Researcher: An alanine on a helix sits in the middle of this site, ringed by side chains from our nanobody. The target is UPF0122 protein H9702_09440, from Erysipelotrichaceae.

Its sequence is: MTTRKDPFEINLLLDAYETLLTPKQQEVMRLHYREDFSLSEISEALSISRAGALDHIRRASDSLYDYEQRLHLLSRNAELRTLLPALRVHCDRQGQAIIDQLEDLIS

The starting nanobody is: QVQLQESGGGLVQPGGSLRLSCAASGDISRFYVMGWYRQSPGKQRELVATISGSGRIVHVYSVKGRFTISRENAKNAWYLQMNSLKPEDTGVYYCHAIFGVLRESWGQGTQVTVSS

Computed backbone of the complex, before any changes:
């Protein structure tokens, strides 16, 4: 059983990349991760099999991770969260205020 | 949870070289940031170098030109090549990874001592 499916991380990937998924994938992912529908509930709502719903979820999830591997939006924010504290120790008060704004922007 | 294990620390003379390795239990091609930190006696842990998921590299000023971070995705490892070592480089070196938004791991640390 895999433990790599983190609903919190999937929702962040959806915030960043959901419009790159097909319309069907977007709908299935919203039902599952944002509305907390079970596979049975998705099956009923969309008139598809449970296996079909699961397949859409798995393919969409794989695509989201692939998009991040290619586009690096989340990793760039993580990189900034690492670098900004290191920069802070070299800044005066005015520079630290700008860093506060940057940290707020990427939070 | 991703586990990280450092190796390659030791005692070396000033001007010498060491290569640190960090082995990860997970697939590093998906990590957001891979890094090295160090903690000198009596000081706070400080950033040394990072390599991002896109391959962008940062070295802090005090080590720029002397240290080089690199990664090897096939081996799930990243490295810190340390050349022209100075006594002020002495400390415990930790590898660090950010592999999700709220997911990070630290290694246990490896001692680097630069002295005659």
């Amino acid at each position: 059983m895999t433990t790599r499916k983190d609903p919190f991380e999937i929702n962040l990937l959806l915030d960043a990349y959901e419009t790159l998924l097909t319309p069907k994938q977007q709908e299935v992912m919203r039902l599952h991760y944002r509305e907390d529908f079970s596979l049975s509930e998705i099956s009923e709502a969309l008139s598809i099999s449970r296996a079909g719903a699961l397949d859409h979820i798995r393919r969409a999830s794989d695509s989201l991770y692939d998009y991040e591997q290619r586009l690096h939006l989340l990793s760039r924010n993580a990189e900034l969260r690492t670098l900004l504290p290191a920069l802070r120790v070299h800044c005066d008060r005015q520079g630290q205020a700008i860093i506060d704004q940057l940290e707020d922007l990427i939070s | 949870q991703v586990q990280l294990q450092e190796s390659g620390g030791g005692l070396v003379q000033p001007g010498g070289s060491l290569r640190l390795s960090c082995a990860a239990s997970g697939d590093i091609s998906r990590f957001y940031v891979m890094g090295w930190y160090r903690q000198s006696p009596g000081k706070q842990r400080e950033l040394v170098a990072t390599i991002s998921g896109s391959g962008r590299i940062v070295h802090v000023y005090s080590v720029k030109g002397r240290f080089t971070i690199s990664r090897e995705n096939a081996k799930n490892a990243w490295y810190l090549q340390m050349n022209s070592l100075k006594p002020e480089d002495t400390g415990v070196y930790y590898c660090h990874a950010i592999f999700g938004v709220l997911r990070e791991s630290w290694g246990q640390g490896t001692q680097v001592t630069v002295s005659s």

How does the binder sit on it?

Modeller: Every structure and outcome here is a computed view of the interface, with no laboratory measurement behind it. That alanine is target A78, which meets binder Y32 and V33 from CDR1 and I98 from CDR3. CDR2 lies by target H72 and E79, while CDR3 also reaches target D6, F8 and L12. All mutations are in the binder, and each variant is compared with the running best, initially the starting design.

Researcher: What does S54T/I57K do in CDR2?

Modeller: The prediction is essentially unchanged. Threonine adds a methyl group but rests against target H72 just as serine does, and neither isoleucine nor lysine at binder position 57 has a lasting contact with the target. Neither mutation is kept.

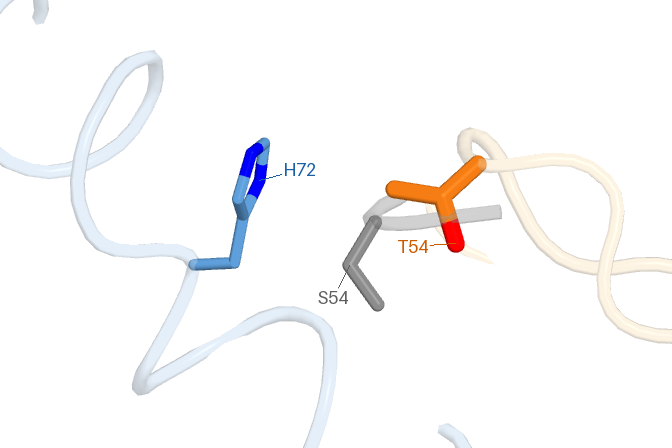
S54T beside target H72, with the old side chain in gray, the new one in orange and the target in blue. The close-ups each come from a single predicted structure, whose polar contacts are dashed; the text counts only contacts that most of the models share.

Researcher: And S29D/V33Q, in CDR1?

Modeller: That comes out about level, so the start stays. Glutamine trades valine's packing on target A78 and E79 for a hydrogen bond to target T82, while binder position 29 loses its backbone hydrogen bond to target Q69. Elsewhere, binder Y32 gains a hydrogen bond to target E68 but leaves A78. These exchanges may simply cancel.

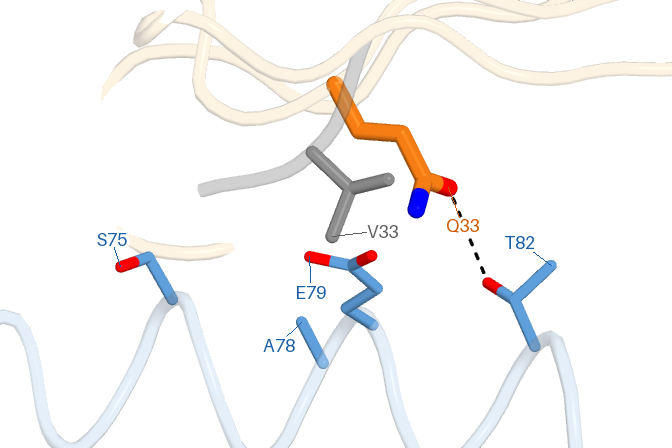
V33Q with target S75, A78, E79 and T82.

Researcher: How does T50H fare in CDR2?

Modeller: There is no predicted gain or loss, and it is set aside. Threonine only grazes target T82 and L83, whereas histidine hydrogen-bonds to target E79 and T82 and lies against E79 and L83. The contacts don't explain why this fuller fit brings no benefit.

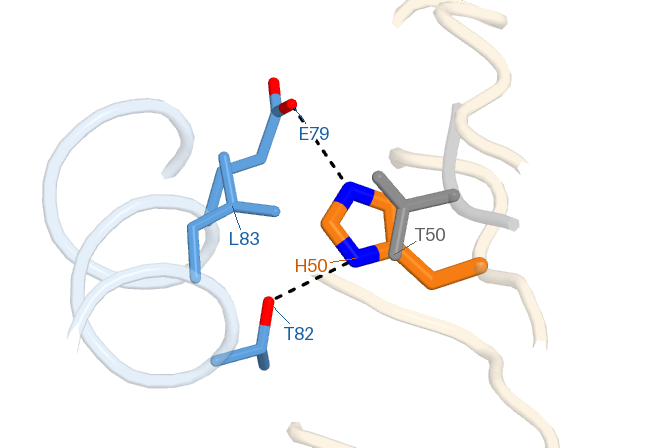
T50H with target E79, T82 and L83.

Researcher: What about R30W in CDR1?

Modeller: It ties with the running best and is not adopted. Arginine brushes target Y65 and Q69, while tryptophan's broad ring settles on both and on target E68. New backbone hydrogen bonds to target S75 appear, but binder I98 leaves target A78 and binder R103 loses its salt bridge to target D6. Local packing may come at a price elsewhere.

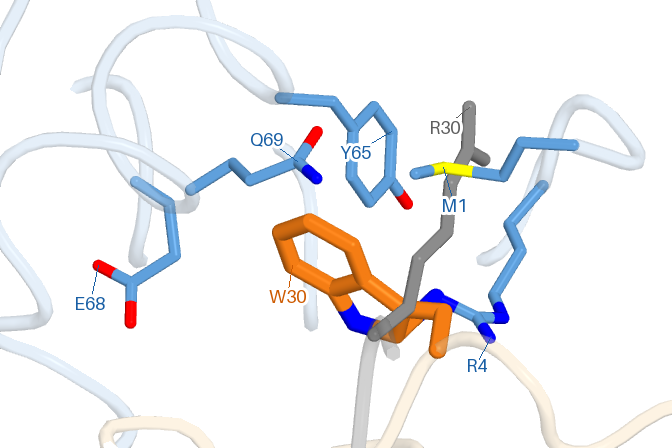
R30W with target Y65, E68 and Q69, along with M1 and R4.

Researcher: In CDR3, what happens with I98R?

Modeller: The prediction holds steady, so isoleucine stays. Arginine retains the contact with target A78, extends along target R81 and hydrogen-bonds to target T82. Meanwhile binder L102 comes off target F8, which could offset those additions.

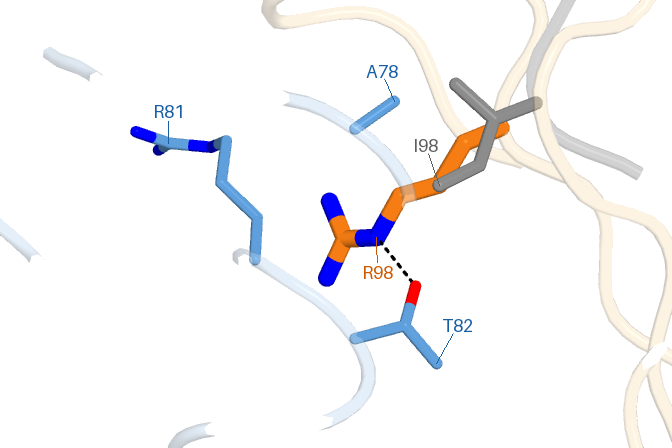
I98R with target A78, R81 and T82.

Researcher: And R103K, in the same loop?

Modeller: It makes no appreciable difference. Lysine forms a salt bridge with target D6 just as arginine does, suggesting that either positive side chain serves here. The running best keeps arginine.

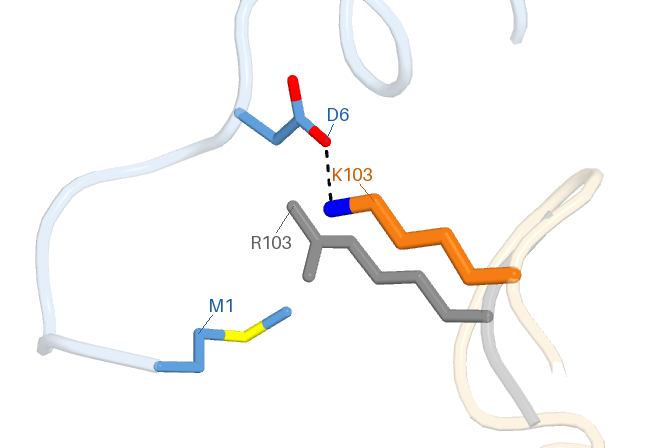
R103K with target M1 and D6.

Researcher: What does G100P do to CDR3?

Modeller: The outcome is neutral, and glycine remains. Both residues only skim target E9. Proline restricts the backbone far more than glycine, so the loop seems to tolerate stiffening here without profiting from it.

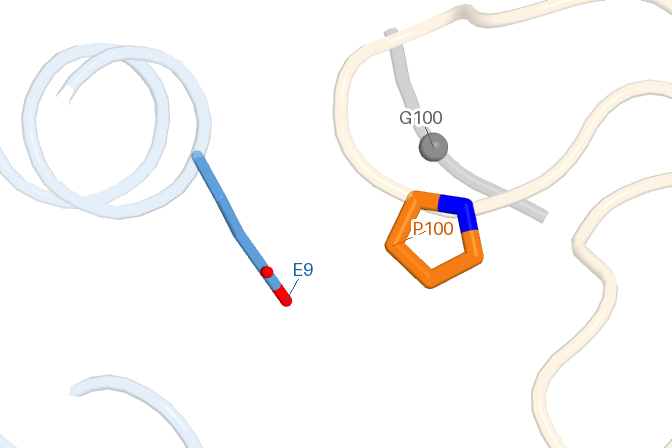
G100P beside target E9.

Researcher: How about F99R, next door?

Modeller: Again the prediction hardly moves, and the mutation is dropped. Phenylalanine has no consistent partner on the target, and arginine makes only glancing contact with target E9. The opposite charges probably meet too loosely to matter.

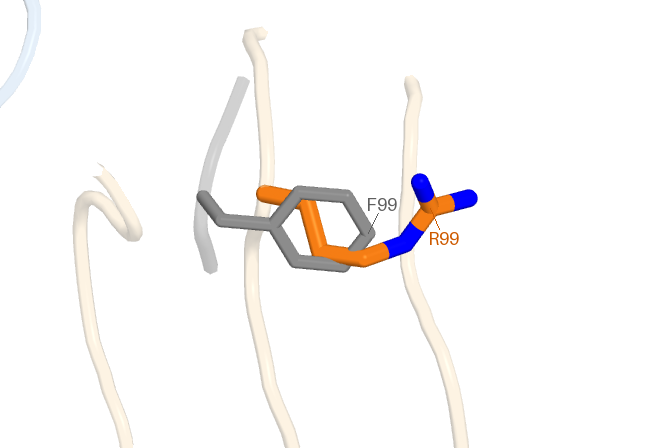
F99R, with no target residue near enough to be drawn.

Researcher: What comes of V33Y/T50M, across CDR1 and CDR2?

Modeller: A large predicted loss, leaving the start in place. Beforehand, valine fits against target A78 and E79 and threonine lightly touches target T82 and L83. The variant has no reliable placement, so its contacts cannot be read. Crowding against the helix is plausible with two larger side chains, but this pair cannot assign the blame.

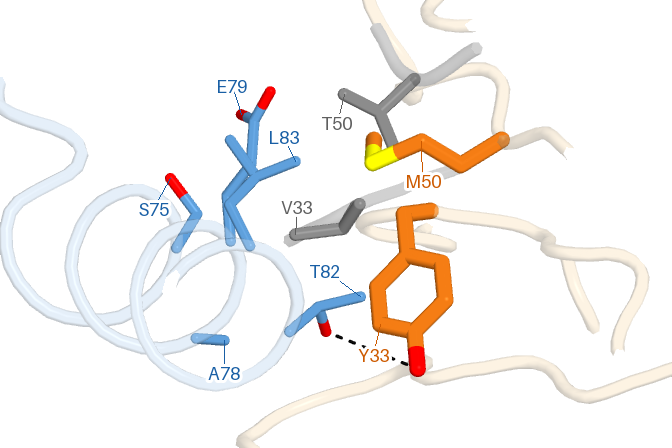
V33Y/T50M with target S75, A78, E79, T82 and L83.

Researcher: What comes of S54T/L102Y, across CDR2 and CDR3?

Modeller: This gives a predicted gain and becomes the running best, with both mutations carried forward. Leucine contacts target F8, while tyrosine spans F8 and L12, and its ring may cover that hydrophobic patch better. Binder position 54 still rests on target H72. The changed contacts point toward tyrosine, though this variant doesn't isolate it.

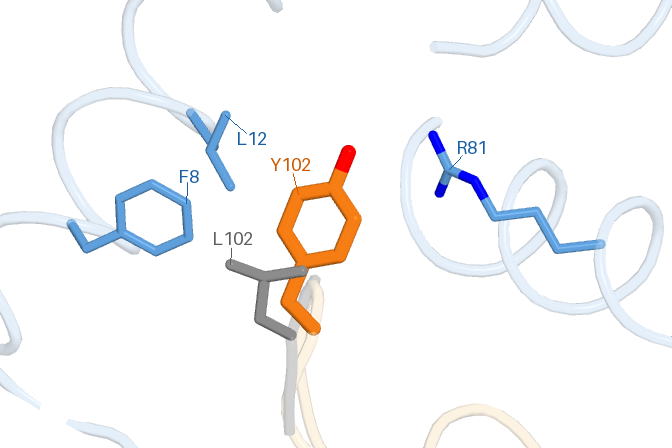
L102Y with target F8, L12 and R81.

Researcher: How does V33W do in CDR1?

Modeller: The predicted loss is large, and valine stays. Its packing on target A78 and E79 gives way to a complex too uncertain to interpret. Since the glutamine variant is tolerated while those with tyrosine or tryptophan are not, I infer that this spot has room for a flexible chain but not a bulky ring.

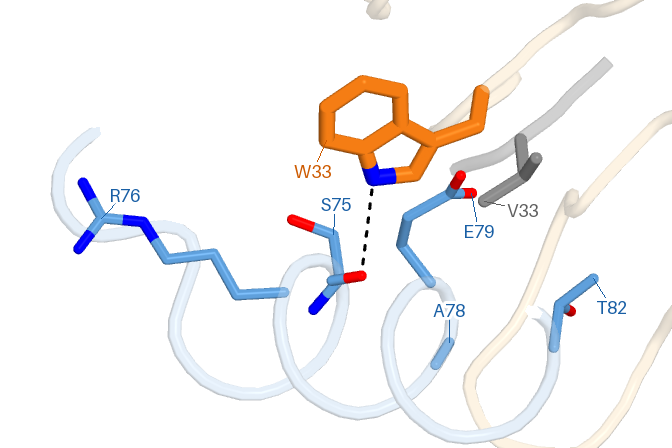
V33W with target S75, R76, A78, E79 and T82.

Researcher: And R30S, in that same loop?

Modeller: Serine brings a predicted gain and joins the running best. The arginine it replaces now only grazes target T3, and serine has no persistent target contact, so direct contacts don't explain the result. With tryptophan neutral here earlier, a small side chain may just suit the loop better than a large one.

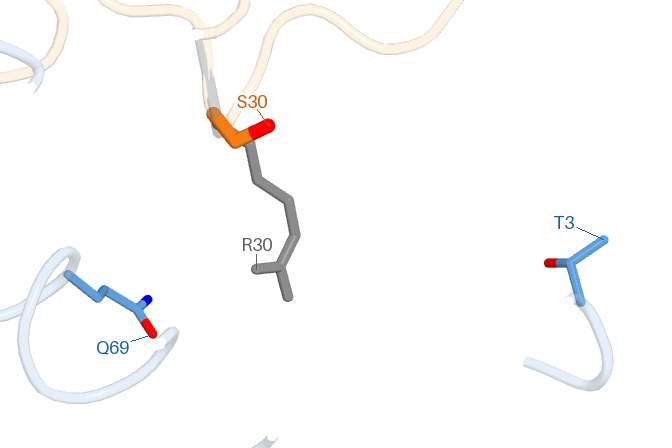
R30S with target T3 and Q69.

Researcher: What about Y32G/I98F, in CDR1 and CDR3?

Modeller: That pair produces a large predicted loss and is discarded. Tyrosine lies across target L74, S75 and A78, and glycine, having no side chain, keeps none of that. At binder position 98, phenylalanine meets target R81 instead of A78. Uncovering the center of the site is a likely cause, and either mutation could contribute.

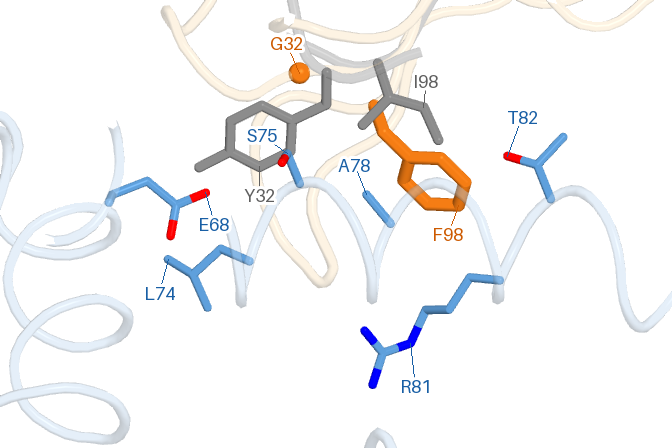
Y32G/I98F with target E68, L74, S75, A78, R81 and T82.

Researcher: How does CDR2 respond to T50L/S52K?

Modeller: With a large predicted loss, so neither is kept. In the running best, binder S52 sits against target E79 and binder T50 skims target T82 and L83. The variant cannot be placed with confidence. Lysine might seem a natural partner for glutamate, but there may be too little room for it, or leucine may fit poorly where histidine is tolerated.

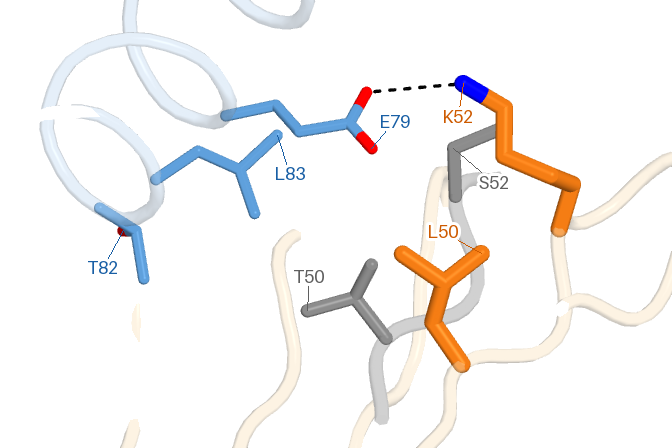
T50L/S52K with target E79, T82 and L83.

Researcher: And Y32N/V101D, in CDR1 and CDR3?

Modeller: It shows a predicted loss and goes no further. Asparagine keeps target S75 and A78 but loses L74. Aspartate gives up valine's hydrophobic contacts with target L12 and L74, lying instead against target E9 and near the negative charge of D6. Binder Y102 also shifts from target D6 and F8 toward L74 and R81. Charge repulsion and the missing ring at binder position 32 are both plausible causes.

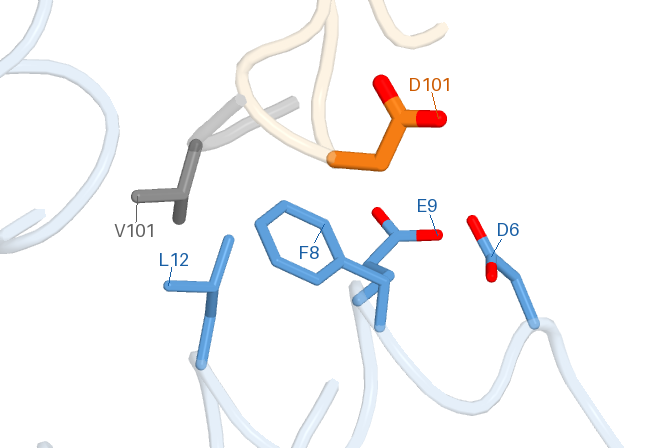
V101D with target D6, F8, E9 and L12, the old binder overlaid on the new pose.

Researcher: What does R56Y/I98H do, in CDR2 and CDR3?

Modeller: A predicted loss follows, and the running best stands. Tyrosine removes arginine's closeness to the like-charged target R76, but also its salt bridge to target E79, which the ring scarcely reaches. Histidine only brushes target A78 and T82, where isoleucine sits firmly on A78. Both positions loosen, so their effects cannot be separated.

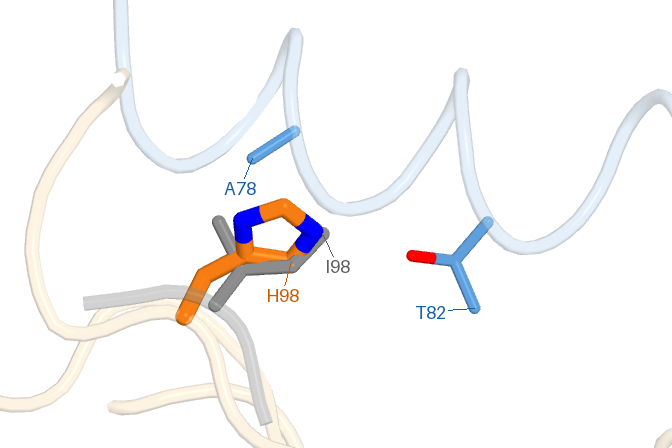
I98H with target A78 and T82.

Researcher: What if CDR3 takes the reversion Y102L?

Modeller: Reverting is a predicted loss, so tyrosine is retained. In the running best it lies against target D6, F8 and L12 and hydrogen-bonds to D6, whereas leucine reaches only F8. This isolates binder position 102 and supports tyrosine as the source of the earlier paired gain, probably through its greater reach and its ability to hydrogen-bond.

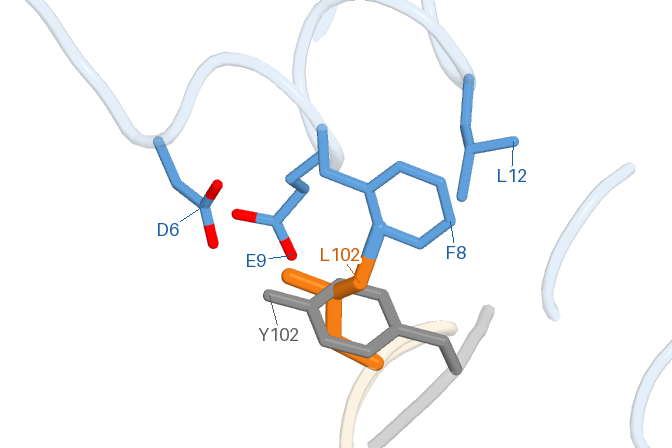
Y102L with target D6, F8, E9 and L12.

Researcher: And V101A, beside it?

Modeller: Alanine yields a predicted gain and is carried forward. It nestles against target F8 and E9, where valine contacts L12 and L74. Binder Y102 releases target D6 and F8 to lie on L74 and hydrogen-bond to its backbone, and binder S30 gains a hydrogen bond to target E9. The smaller side chain may let its neighbors settle. A similar tyrosine shift occurs in the losing aspartate variant, so that shift alone is no guarantee.

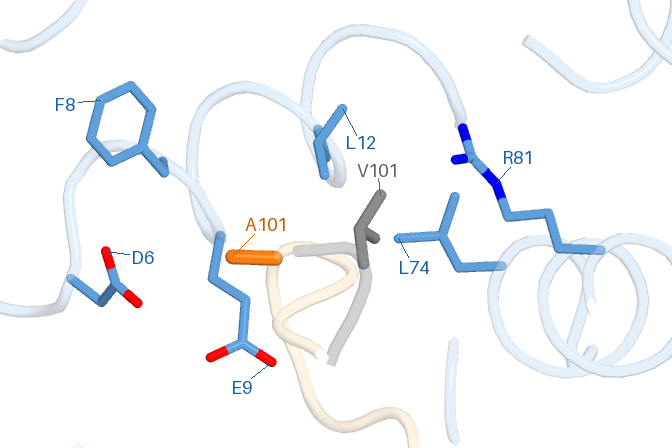
V101A with target D6, F8, E9, L12, L74 and R81.

Researcher: Which design is best overall?

Modeller: The one carrying R30S/S54T/V101A/L102Y. It shows a large predicted gain over the start, although confidence in its modelled interface is only moderate.

Its sequence is: QVQLQESGGGLVQPGGSLRLSCAASGDISSFYVMGWYRQSPGKQRELVATISGTGRIVHVYSVKGRFTISRENAKNAWYLQMNSLKPEDTGVYYCHAIFGAYRESWGQGTQVTVSS

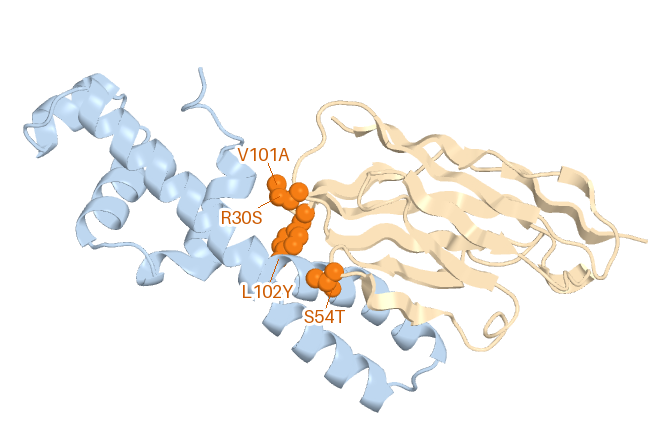
The whole final complex, with the target in pale blue, the binder in pale orange and side chains that differ from the start as orange spheres.

Researcher: So what does this target want from a binder?

Modeller: The predictions favor close cover around target A78, supplied by an aromatic Y32, a compact V33 and I98, where arginine is also tolerated. In CDR3 they favor a small, uncharged A101 against target F8 and E9, beside a Y102 that reaches target L12, L74, A78 and R81. A small polar S30 suits CDR1, and binder S52 fits against target E79. Positive side chains at binder positions 56 and 103 pair with target E79 and D6 respectively, while binder position 54 appears to accept serine or threonine.

They disfavor a bulky ring at binder position 33. With less certainty, because the mutations come in pairs, they also argue against shrinking Y32, putting lysine at 52 alongside leucine at 50, placing an acid at 101, replacing R56 with tyrosine or putting a ring at 98. Extra contacts alone often bring no predicted gain; the favored design keeps the central helix covered and places a small residue beside the CDR3 tyrosine.